Scientist: The target is the core-binding (CB) domain-containing protein from Flavobacterium columnare.

Target sequence: MGAPSKHKIYTEFYQEQARNYKKHLDILGLNPETTQARYLYLKEFFSWLEKYQIFEIKKVTPKEIAEYNNYLKEKN

Starting antibody Fv: VH: QVQLQQPGAELVKPGASVRLSCKASGYTFTRYNIYWVRQRPGQGLQSIGGINPDNEAANFNERFKTKATLTVDKSSSIAYLQLNSLTSEDSAVYYCTREPRPRSPYGFAYWGQGTLVTVSA VL: DIQMTQTTSSLSASLGDRVTISCRASQDVDNELNWYQQKPDGTVKLLIYYSSKLQSGVSSRFSGSGSGTDYSLTIKNLEQEDIATYFCQQSFTMPRTFGGGTKLEIK

A model of the two together, with the target as the first chain:
Amino acid sequence: MGAPSKHKIYTEFYQEQARNYKKHLDILGLNPETTQARYLYLKEFFSWLEKYQIFEIKKVTPKEIAEYNNYLKEKN
Amino acid sequence: QVQLQQPGAELVKPGASVRLSCKASGYTFTRYNIYWVRQRPGQGLQSIGGINPDNEAANFNERFKTKATLTVDKSSSIAYLQLNSLTSEDSAVYYCTREPRPRSPYGFAYWGQGTLVTVSA
Amino acid sequence: DIQMTQTTSSLSASLGDRVTISCRASQDVDNELNWYQQKPDGTVKLLIYYSSKLQSGVSSRFSGSGSGTDYSLTIKNLEQEDIATYFCQQSFTMPRTFGGGTKLEIK
Repeated sequence: MGAPSKHKIYTEFYQEQARNYKKHLDILGLNPETTQARYLYLKEFFSWLEKYQIFEIKKVTPKEIAEYNNYLKEKN
Repeated sequence: QVQLQQPGAELVKPGASVRLSCKASGYTFTRYNIYWVRQRPGQGLQSIGGINPDNEAANFNERFKTKATLTVDKSSSIAYLQLNSLTSEDSAVYYCTREPRPRSPYGFAYWGQGTLVTVSA
Repeated sequence: DIQMTQTTSSLSASLGDRVTISCRASQDVDNELNWYQQKPDGTVKLLIYYSSKLQSGVSSRFSGSGSGTDYSLTIKNLEQEDIATYFCQQSFTMPRTFGGGTKLEIK
């Protein structure tokens, strides 16, 4: 049993995209630790989008990416 | 200087709707989300929801999902909270708030003075 | 939703004392935990953000600590102006939620 994820995603589209990404990584044959780490990073990003009322991936622009990077710097 | 201005009070009748305003000034309105907080008499603070003024998307605490609507007027830099089908349980102070920086873990640094809504026959 | 619990609803202390107010989250909130002071007139002020960071303009008599699910606000050298209710809030996930508050009185 893998470690439980801290980040919950509520948007159906984001949930589906996270599952598809993990499946894709599994098909690529990456080691399980790498697959899990990348999957958790994507879930953190989607959770951040939801927290700030961004529910459509097409609304993510370079501005939103810069804001996410600032958010990550401030927590770490 | 960042300011969020709210009317001091609203007196409304049961069954009616009310639209509370929050006039923002001193910053670029569309860069920062606006959040709304309710406080019933003698009780604690309760999140209602928030709105992204740029894309106008809102989310709500589940218990307010049918009670509240959040909108903005970008040209006037005003955020609105509409409350529907008012009952005495909706009598409370309603605050609007803003984060200190866009999408950061800094909490709500700027608060309006609150609008006291009294629902009375 | 993440439930925030402040089990102490009111607390009395003397001028000059040090007090600690506790807050527990129903799940790990990754230090995205903030503290607010509400004065008797209803004015709300952010004190501490991100668990332990002091907001600009707030006295260094206030400090925050904790991680995971357990967080604390400490006020040292209590002054008369510290009479207020103190709320914790998680900002880790939507919707953001507040604790029930701890009312501080000076005896």

All structures and outcomes here are computed predictions, not measurements.

Step one is H:Asn55Gln + H:Pro102Gly + L:Arg96Gln, numbering sequentially along the heavy (H:) and light (L:) chains. What happens?

Colleague: Predicted binding is weaker than for the starting design, so we keep that. The mutations lengthen an amide in CDR-H2, loosen the CDR-H3 backbone and remove a positive charge from CDR-L3. Neither design has a reliable placement on the target, so contacts cannot explain the drop.

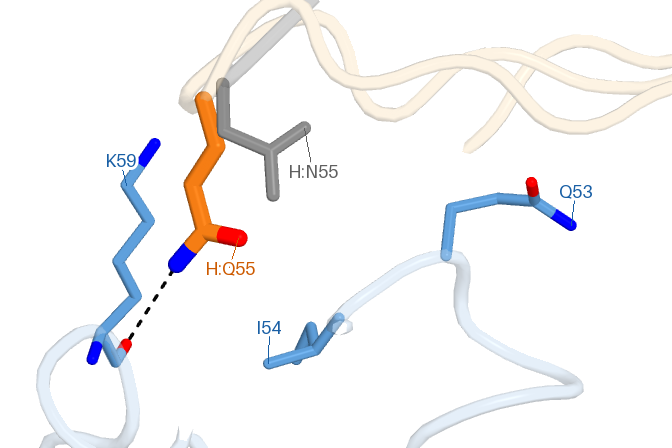
H:Asn55Gln is shown near target Gln53, Ile54 and Lys59, with the old side chain gray, the new one orange and target residues blue. Only one of the repeated predictions is pictured each time, with dashes for its possible hydrogen bonds; the text goes by what most predictions agree on, which may be fewer bonds.

Scientist: What about H:Tyr35Gly + H:Asn55Asp + L:Glu32Gln?

Colleague: The calculation disfavors them. CDR-H1 loses an aromatic ring, CDR-H2 gains a negative charge and CDR-L1 loses one. The pose remains uncertain, and we stay with the start.

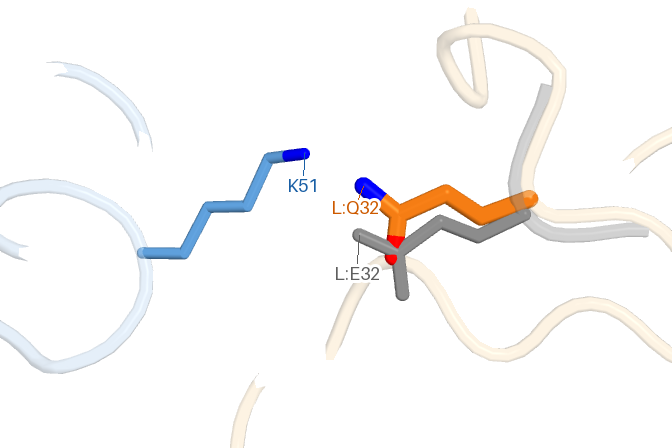
L:Glu32Gln is shown near target Lys51, with the old binder laid onto the new pose.

Scientist: How does H:Arg103Tyr + L:Asp28Lys + L:Met94Tyr fare?

Colleague: Predicted binding is about the same, although a defined pose appears. H:Tyr103 in CDR-H3 lies against target Trp48, Tyr52, Ile54, Glu64 and Glu67, and hydrogen-bonds to Glu64. L:Tyr94 in CDR-L3 rests on target Tyr10 and Lys51, while L:Lys28 in CDR-L1 finds no consistent partner. These contacts bring no clear gain, so the mutations are dropped.

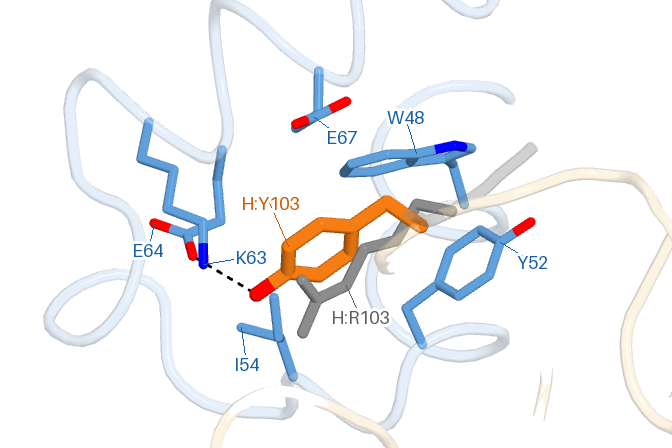
H:Arg103Tyr is shown with target Trp48, Tyr52, Ile54, Lys63, Glu64 and Glu67.

Scientist: And L:Ser91Arg alone?

Colleague: It weakens predicted binding and is set aside. A long, charged side chain replaces a small one in CDR-L3. Crowding is conceivable, but there is no trustworthy pose to check that against.

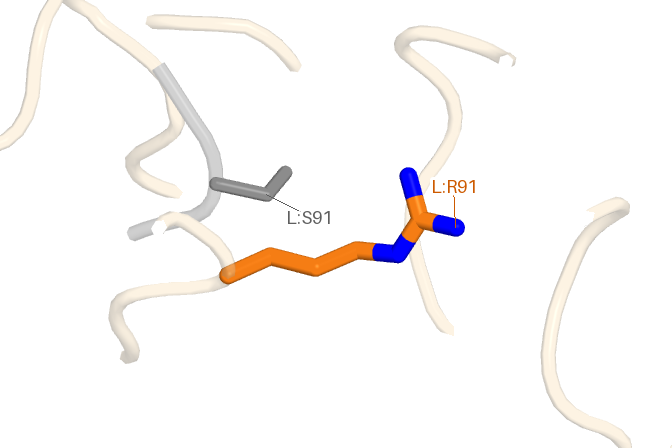
L:Ser91Arg is shown, with no target residue close enough to be drawn.

Scientist: What does H:Gly50Pro + L:Phe92Trp do?

Colleague: The calculation shows no real preference. Proline restricts the CDR-H2 backbone and tryptophan enlarges a CDR-L3 ring, yet the antibody's placement stays unresolved. The start is still the best design so far.

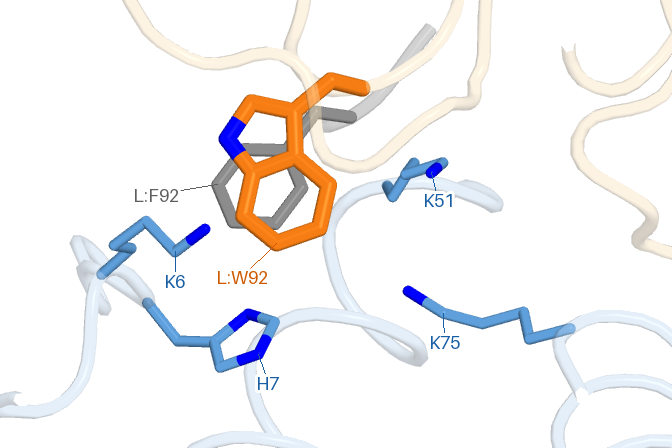
L:Phe92Trp is shown near target Lys6, His7, Lys51 and Lys75.

Scientist: What comes of H:Asn33Leu?

Colleague: Predicted binding is stronger, making this the best design so far. The complex now has a defined pose, with the CDR-H1 leucine against Tyr52, on a target helix. A nonpolar side chain plausibly suits that ring better than asparagine's small polar amide. Since nothing else changes, this mutation earns the credit.

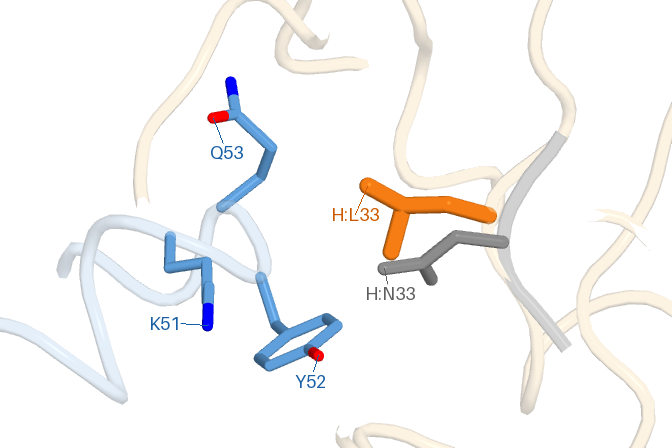
H:Asn33Leu is shown with target Lys51, Tyr52 and Gln53.

Scientist: On that design, how about H:Asn52Ala + H:Arg101Gly + L:Ser91Thr?

Colleague: They are strongly disfavored by the calculation, and we discard them. Beforehand, H:Asn52 in CDR-H2 hydrogen-bonds to the backbone of target Tyr52 and Gln53, H:Arg101 in CDR-H3 grazes target Asn70, and the L:Ser91 backbone bonds to target Lys51. Afterwards no dependable pose remains. Alanine cannot make the asparagine's side-chain bonds, which makes it a suspect, but the three effects cannot be separated.

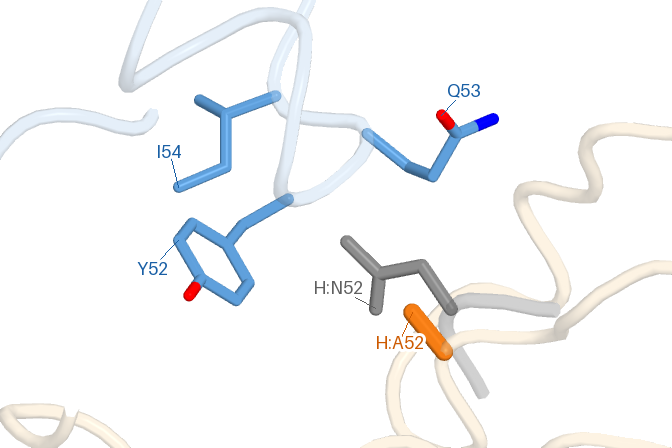
H:Asn52Ala is shown with target Tyr52, Gln53 and Ile54, with the variant laid onto the earlier design's pose.

Scientist: What is the result for L:Arg96Trp?

Colleague: Predicted binding is much weaker, so the arginine stays. It only brushes target Tyr52, yet with tryptophan the pose becomes uncertain. That light contact does not explain so large a loss. Perhaps a rigid double ring fits poorly at this end of CDR-L3.

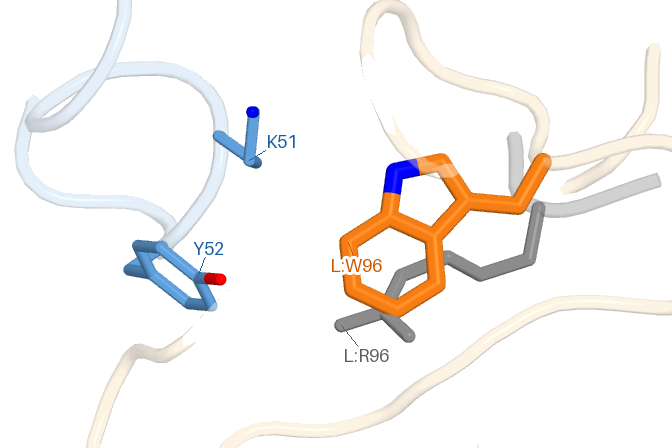
L:Arg96Trp is shown with target Lys51 and Tyr52.

Scientist: Next is H:Leu33Glu + H:Ala57Thr + L:Lys53Arg. How does it compare?

Colleague: The calculation favors it, and all three carry forward. H:Glu33 keeps leucine's contact with target Tyr52 and adds a hydrogen bond to target Gln53, so this site need not be strictly nonpolar. H:Thr57 in CDR-H2 sits against target Gln53 and Phe55, as alanine does.

In CDR-L2, L:Lys53 has a salt bridge and a hydrogen bond to target Glu74. Arginine gives up the bridge but bonds to the backbone of both target Glu74 and Lys75, and leans on Lys75. Its broad guanidinium group is well suited to spanning neighboring carbonyls. Elsewhere, H:Glu99 gains a hydrogen bond to target Tyr52, while H:Arg31 loses a salt bridge to target Glu64. The gain belongs to the set as a whole.

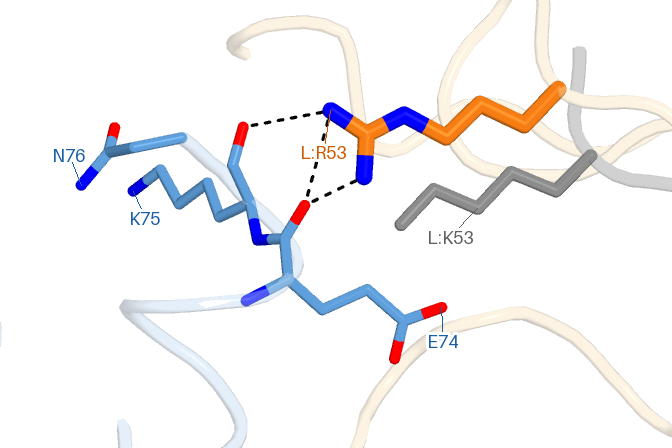
L:Lys53Arg is shown with target Glu74, Lys75 and Asn76.

Scientist: What happens with H:Ser104Lys + L:Thr93Gly?

Colleague: Stronger predicted binding makes this the best design so far. In CDR-H3, H:Ser104 offers only a backbone hydrogen bond to target Tyr52. Lysine keeps that, stretches along target Asn70, Tyr71 and Glu74, hydrogen-bonds to Asn70 and forms a salt bridge with Glu74. A long side chain with a positive tip seems a good match for this acidic helix.

In CDR-L3, glycine gives up threonine's faint contacts with target Tyr10 and Lys51, while neighboring L:Met94 gains contact with Tyr10. Either mutation could contribute.

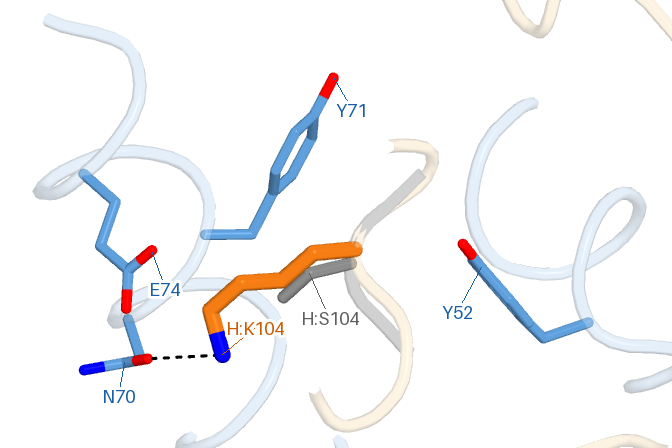
H:Ser104Lys is shown with target Tyr52, Asn70, Tyr71 and Glu74.

Scientist: And H:Glu99Asn + H:Pro105Glu + L:Phe92Leu?

Colleague: Predicted binding falls sharply, and none is kept. All three original residues touch the target: H:Glu99 hydrogen-bonds to its Tyr52, H:Pro105 lies against its Lys51 and Tyr71, and L:Phe92 covers its Lys6 and His7. The variant has no reliable pose. Shortening the hydrogen-bonding side chain, putting charge in a packing site or removing the aromatic ring could each be responsible.

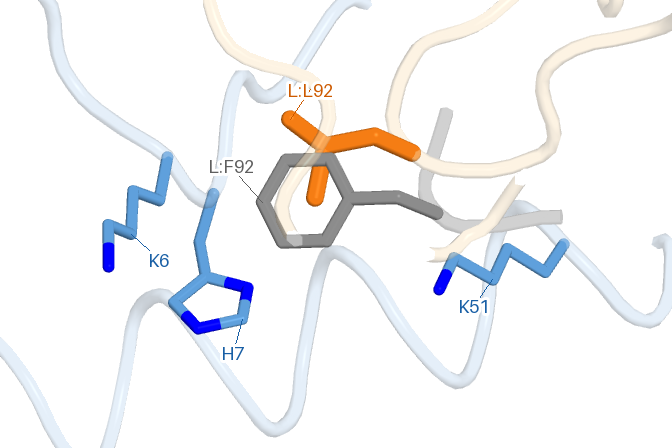
L:Phe92Leu is shown with target Lys6, His7 and Lys51.

Scientist: How does L:Arg96Trp do on the current design?

Colleague: Again the calculation strongly disfavors it, and it is dropped. Here arginine rests on target Lys51 and hydrogen-bonds to target Tyr52, whereas tryptophan only skims Tyr52. L:Met94 also loses its contacts with target Tyr10 and Glu50, and new bonds to target Lys75 elsewhere do not compensate. Two large losses on different backgrounds suggest the site suits a flexible polar side chain better than a bulky ring.

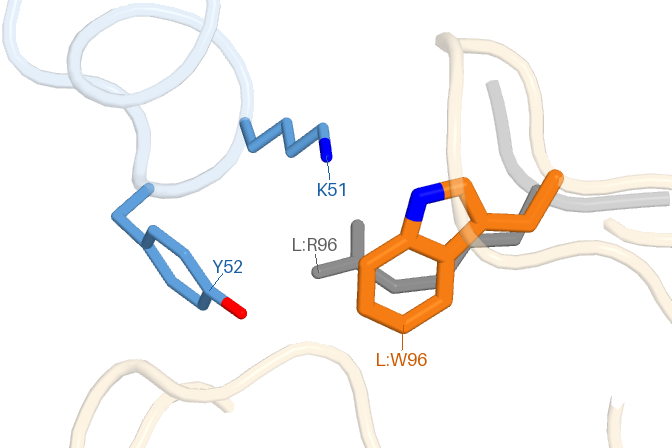
L:Arg96Trp is shown with target Lys51 and Tyr52.

Scientist: What about H:Arg103Met?

Colleague: Predicted binding is essentially unchanged, so it is not adopted at this step. Arginine forms salt bridges with target Glu64 and Glu67, but also sits near the positive target Lys63. Methionine sheds both attraction and repulsion, while keeping the backbone hydrogen bond to target Trp48 and the packing against target Trp48 and Tyr52. H:Arg31 picks up a salt bridge to target Glu67. I infer that filling this aromatic patch matters more than carrying a charge.

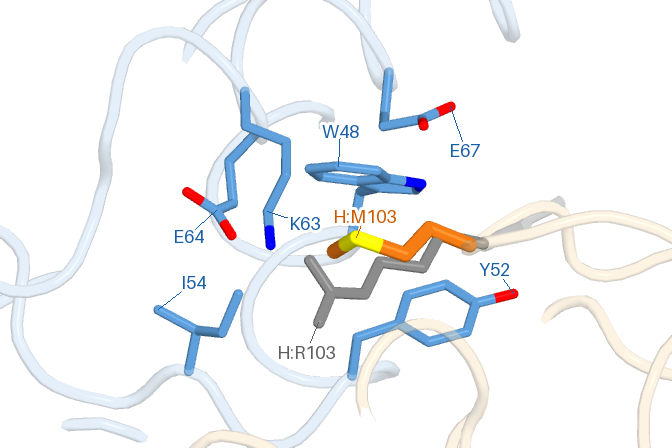
H:Arg103Met is shown with target Trp48, Tyr52, Ile54, Lys63, Glu64 and Glu67.

Scientist: How does H:Ile51Thr + H:Arg103Val + H:Pro105Ala come out?

Colleague: Much weaker in predicted binding, so we leave it behind. H:Ile51 in CDR-H2 has only a glancing contact with target Gln53, but H:Arg103 and H:Pro105 together cover target Trp48, Lys51, Tyr52 and Tyr71. With the smaller residues, the pose is no longer defined. Valine may lack the reach of arginine, methionine or tyrosine, and alanine may let the loop relax, though neither is tested alone.

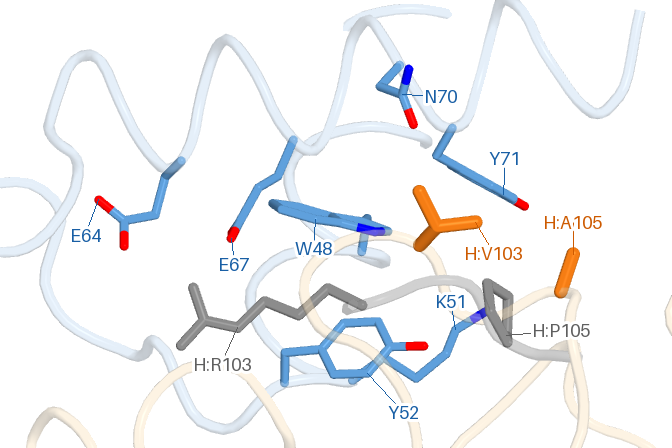
H:Arg103Val and H:Pro105Ala are shown with target Trp48, Lys51, Tyr52, Glu64, Glu67, Asn70 and Tyr71, with the variant laid onto the earlier design's pose.

Scientist: What does H:Glu33Pro + H:Pro53Ala + H:Arg103Met give?

Colleague: This set is favored by the calculation and becomes the best design so far. H:Pro33 packs against target Tyr52, as glutamate does, but without a charge. H:Met103 keeps arginine's contacts with target Trp48 and Tyr52, and CDR-H2 position 53 makes no lasting contact as either proline or alanine. Next door, H:Asn52 gains packing and a backbone hydrogen bond with target Gln53. H:Arg31 bridges to target Glu67, though several other salt bridges go, including that from H:Lys104 to target Glu74.

Methionine alone makes little difference, so the gain probably needs one or both of the other mutations, perhaps through loop shape.

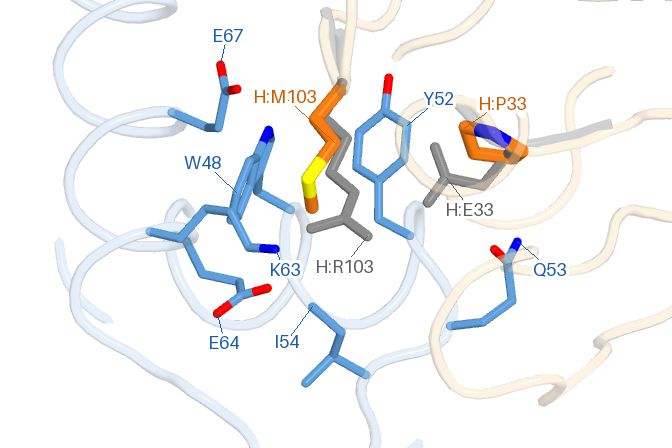
H:Arg103Met and H:Glu33Pro are shown with target Trp48, Tyr52, Gln53, Ile54, Lys63, Glu64 and Glu67.

Scientist: And H:Asn52Leu + H:Pro102Asp?

Colleague: Predicted binding is far weaker, and both are rejected. Leucine cannot reproduce the hydrogen bond from H:Asn52 to the target Tyr52 backbone. H:Pro102 is only just within reach of target Glu67, but aspartate could bring like charges together and loosen CDR-H3. No reliable pose survives to tell these explanations apart.

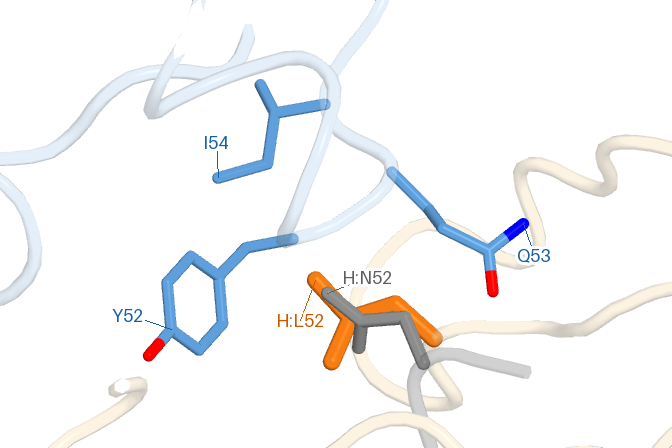
H:Asn52Leu is shown with target Tyr52, Gln53 and Ile54.

Scientist: Which design is best overall?

Colleague: The one from step fifteen, with far stronger predicted binding than the start and a confidently modelled interface. It carries H:Asn33Pro + H:Pro53Ala + H:Ala57Thr + H:Arg103Met + H:Ser104Lys + L:Lys53Arg + L:Thr93Gly.

Final sequence: VH: QVQLQQPGAELVKPGASVRLSCKASGYTFTRYPIYWVRQRPGQGLQSIGGINADNETANFNERFKTKATLTVDKSSSIAYLQLNSLTSEDSAVYYCTREPRPMKPYGFAYWGQGTLVTVSA VL: DIQMTQTTSSLSASLGDRVTISCRASQDVDNELNWYQQKPDGTVKLLIYYSSRLQSGVSSRFSGSGSGTDYSLTIKNLEQEDIATYFCQQSFGMPRTFGGGTKLEIK

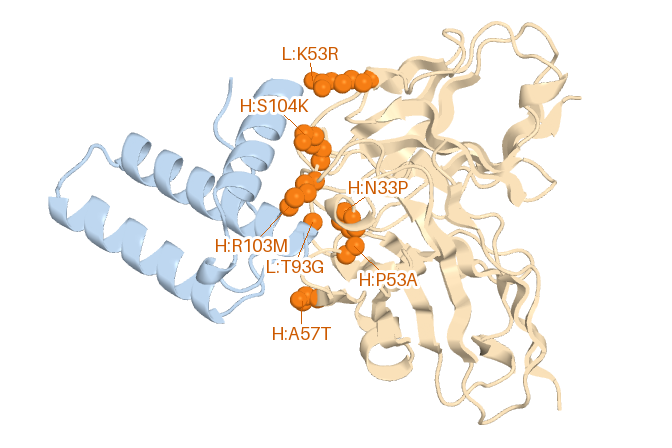
The whole final complex is shown with the target pale blue, the binder pale orange and the side chains that differ from the start as orange spheres.

Scientist: So what does this target want from a binder?

Colleague: The predictions favor surrounding target Tyr52. That means a side chain that can pack on it at H:33, a long one reaching target Trp48 at H:103, H:Pro105 against the target's Tyr52 and Tyr71 rings, and hydrogen bonds from H:Asn52 and H:Glu99.

Along the target helix from Glu67 to Lys75, the favored design offers long positive side chains: H:Arg31 and H:Lys104 pair with Glu67, H:Arg101 pairs with Glu74, and L:Arg53 bonds to the backbone. Around target Lys51, it keeps small L:Ser91, aromatic L:Phe92 and flexible L:Met94 and L:Arg96.

The clearest thing to avoid is tryptophan at L:96, and arginine at L:91 is also disfavored on the starting design. The predictions also argue against removing the H:Asn52 amide, replacing H:Pro105 or putting short valine at H:103, though those warnings come only from combined mutations.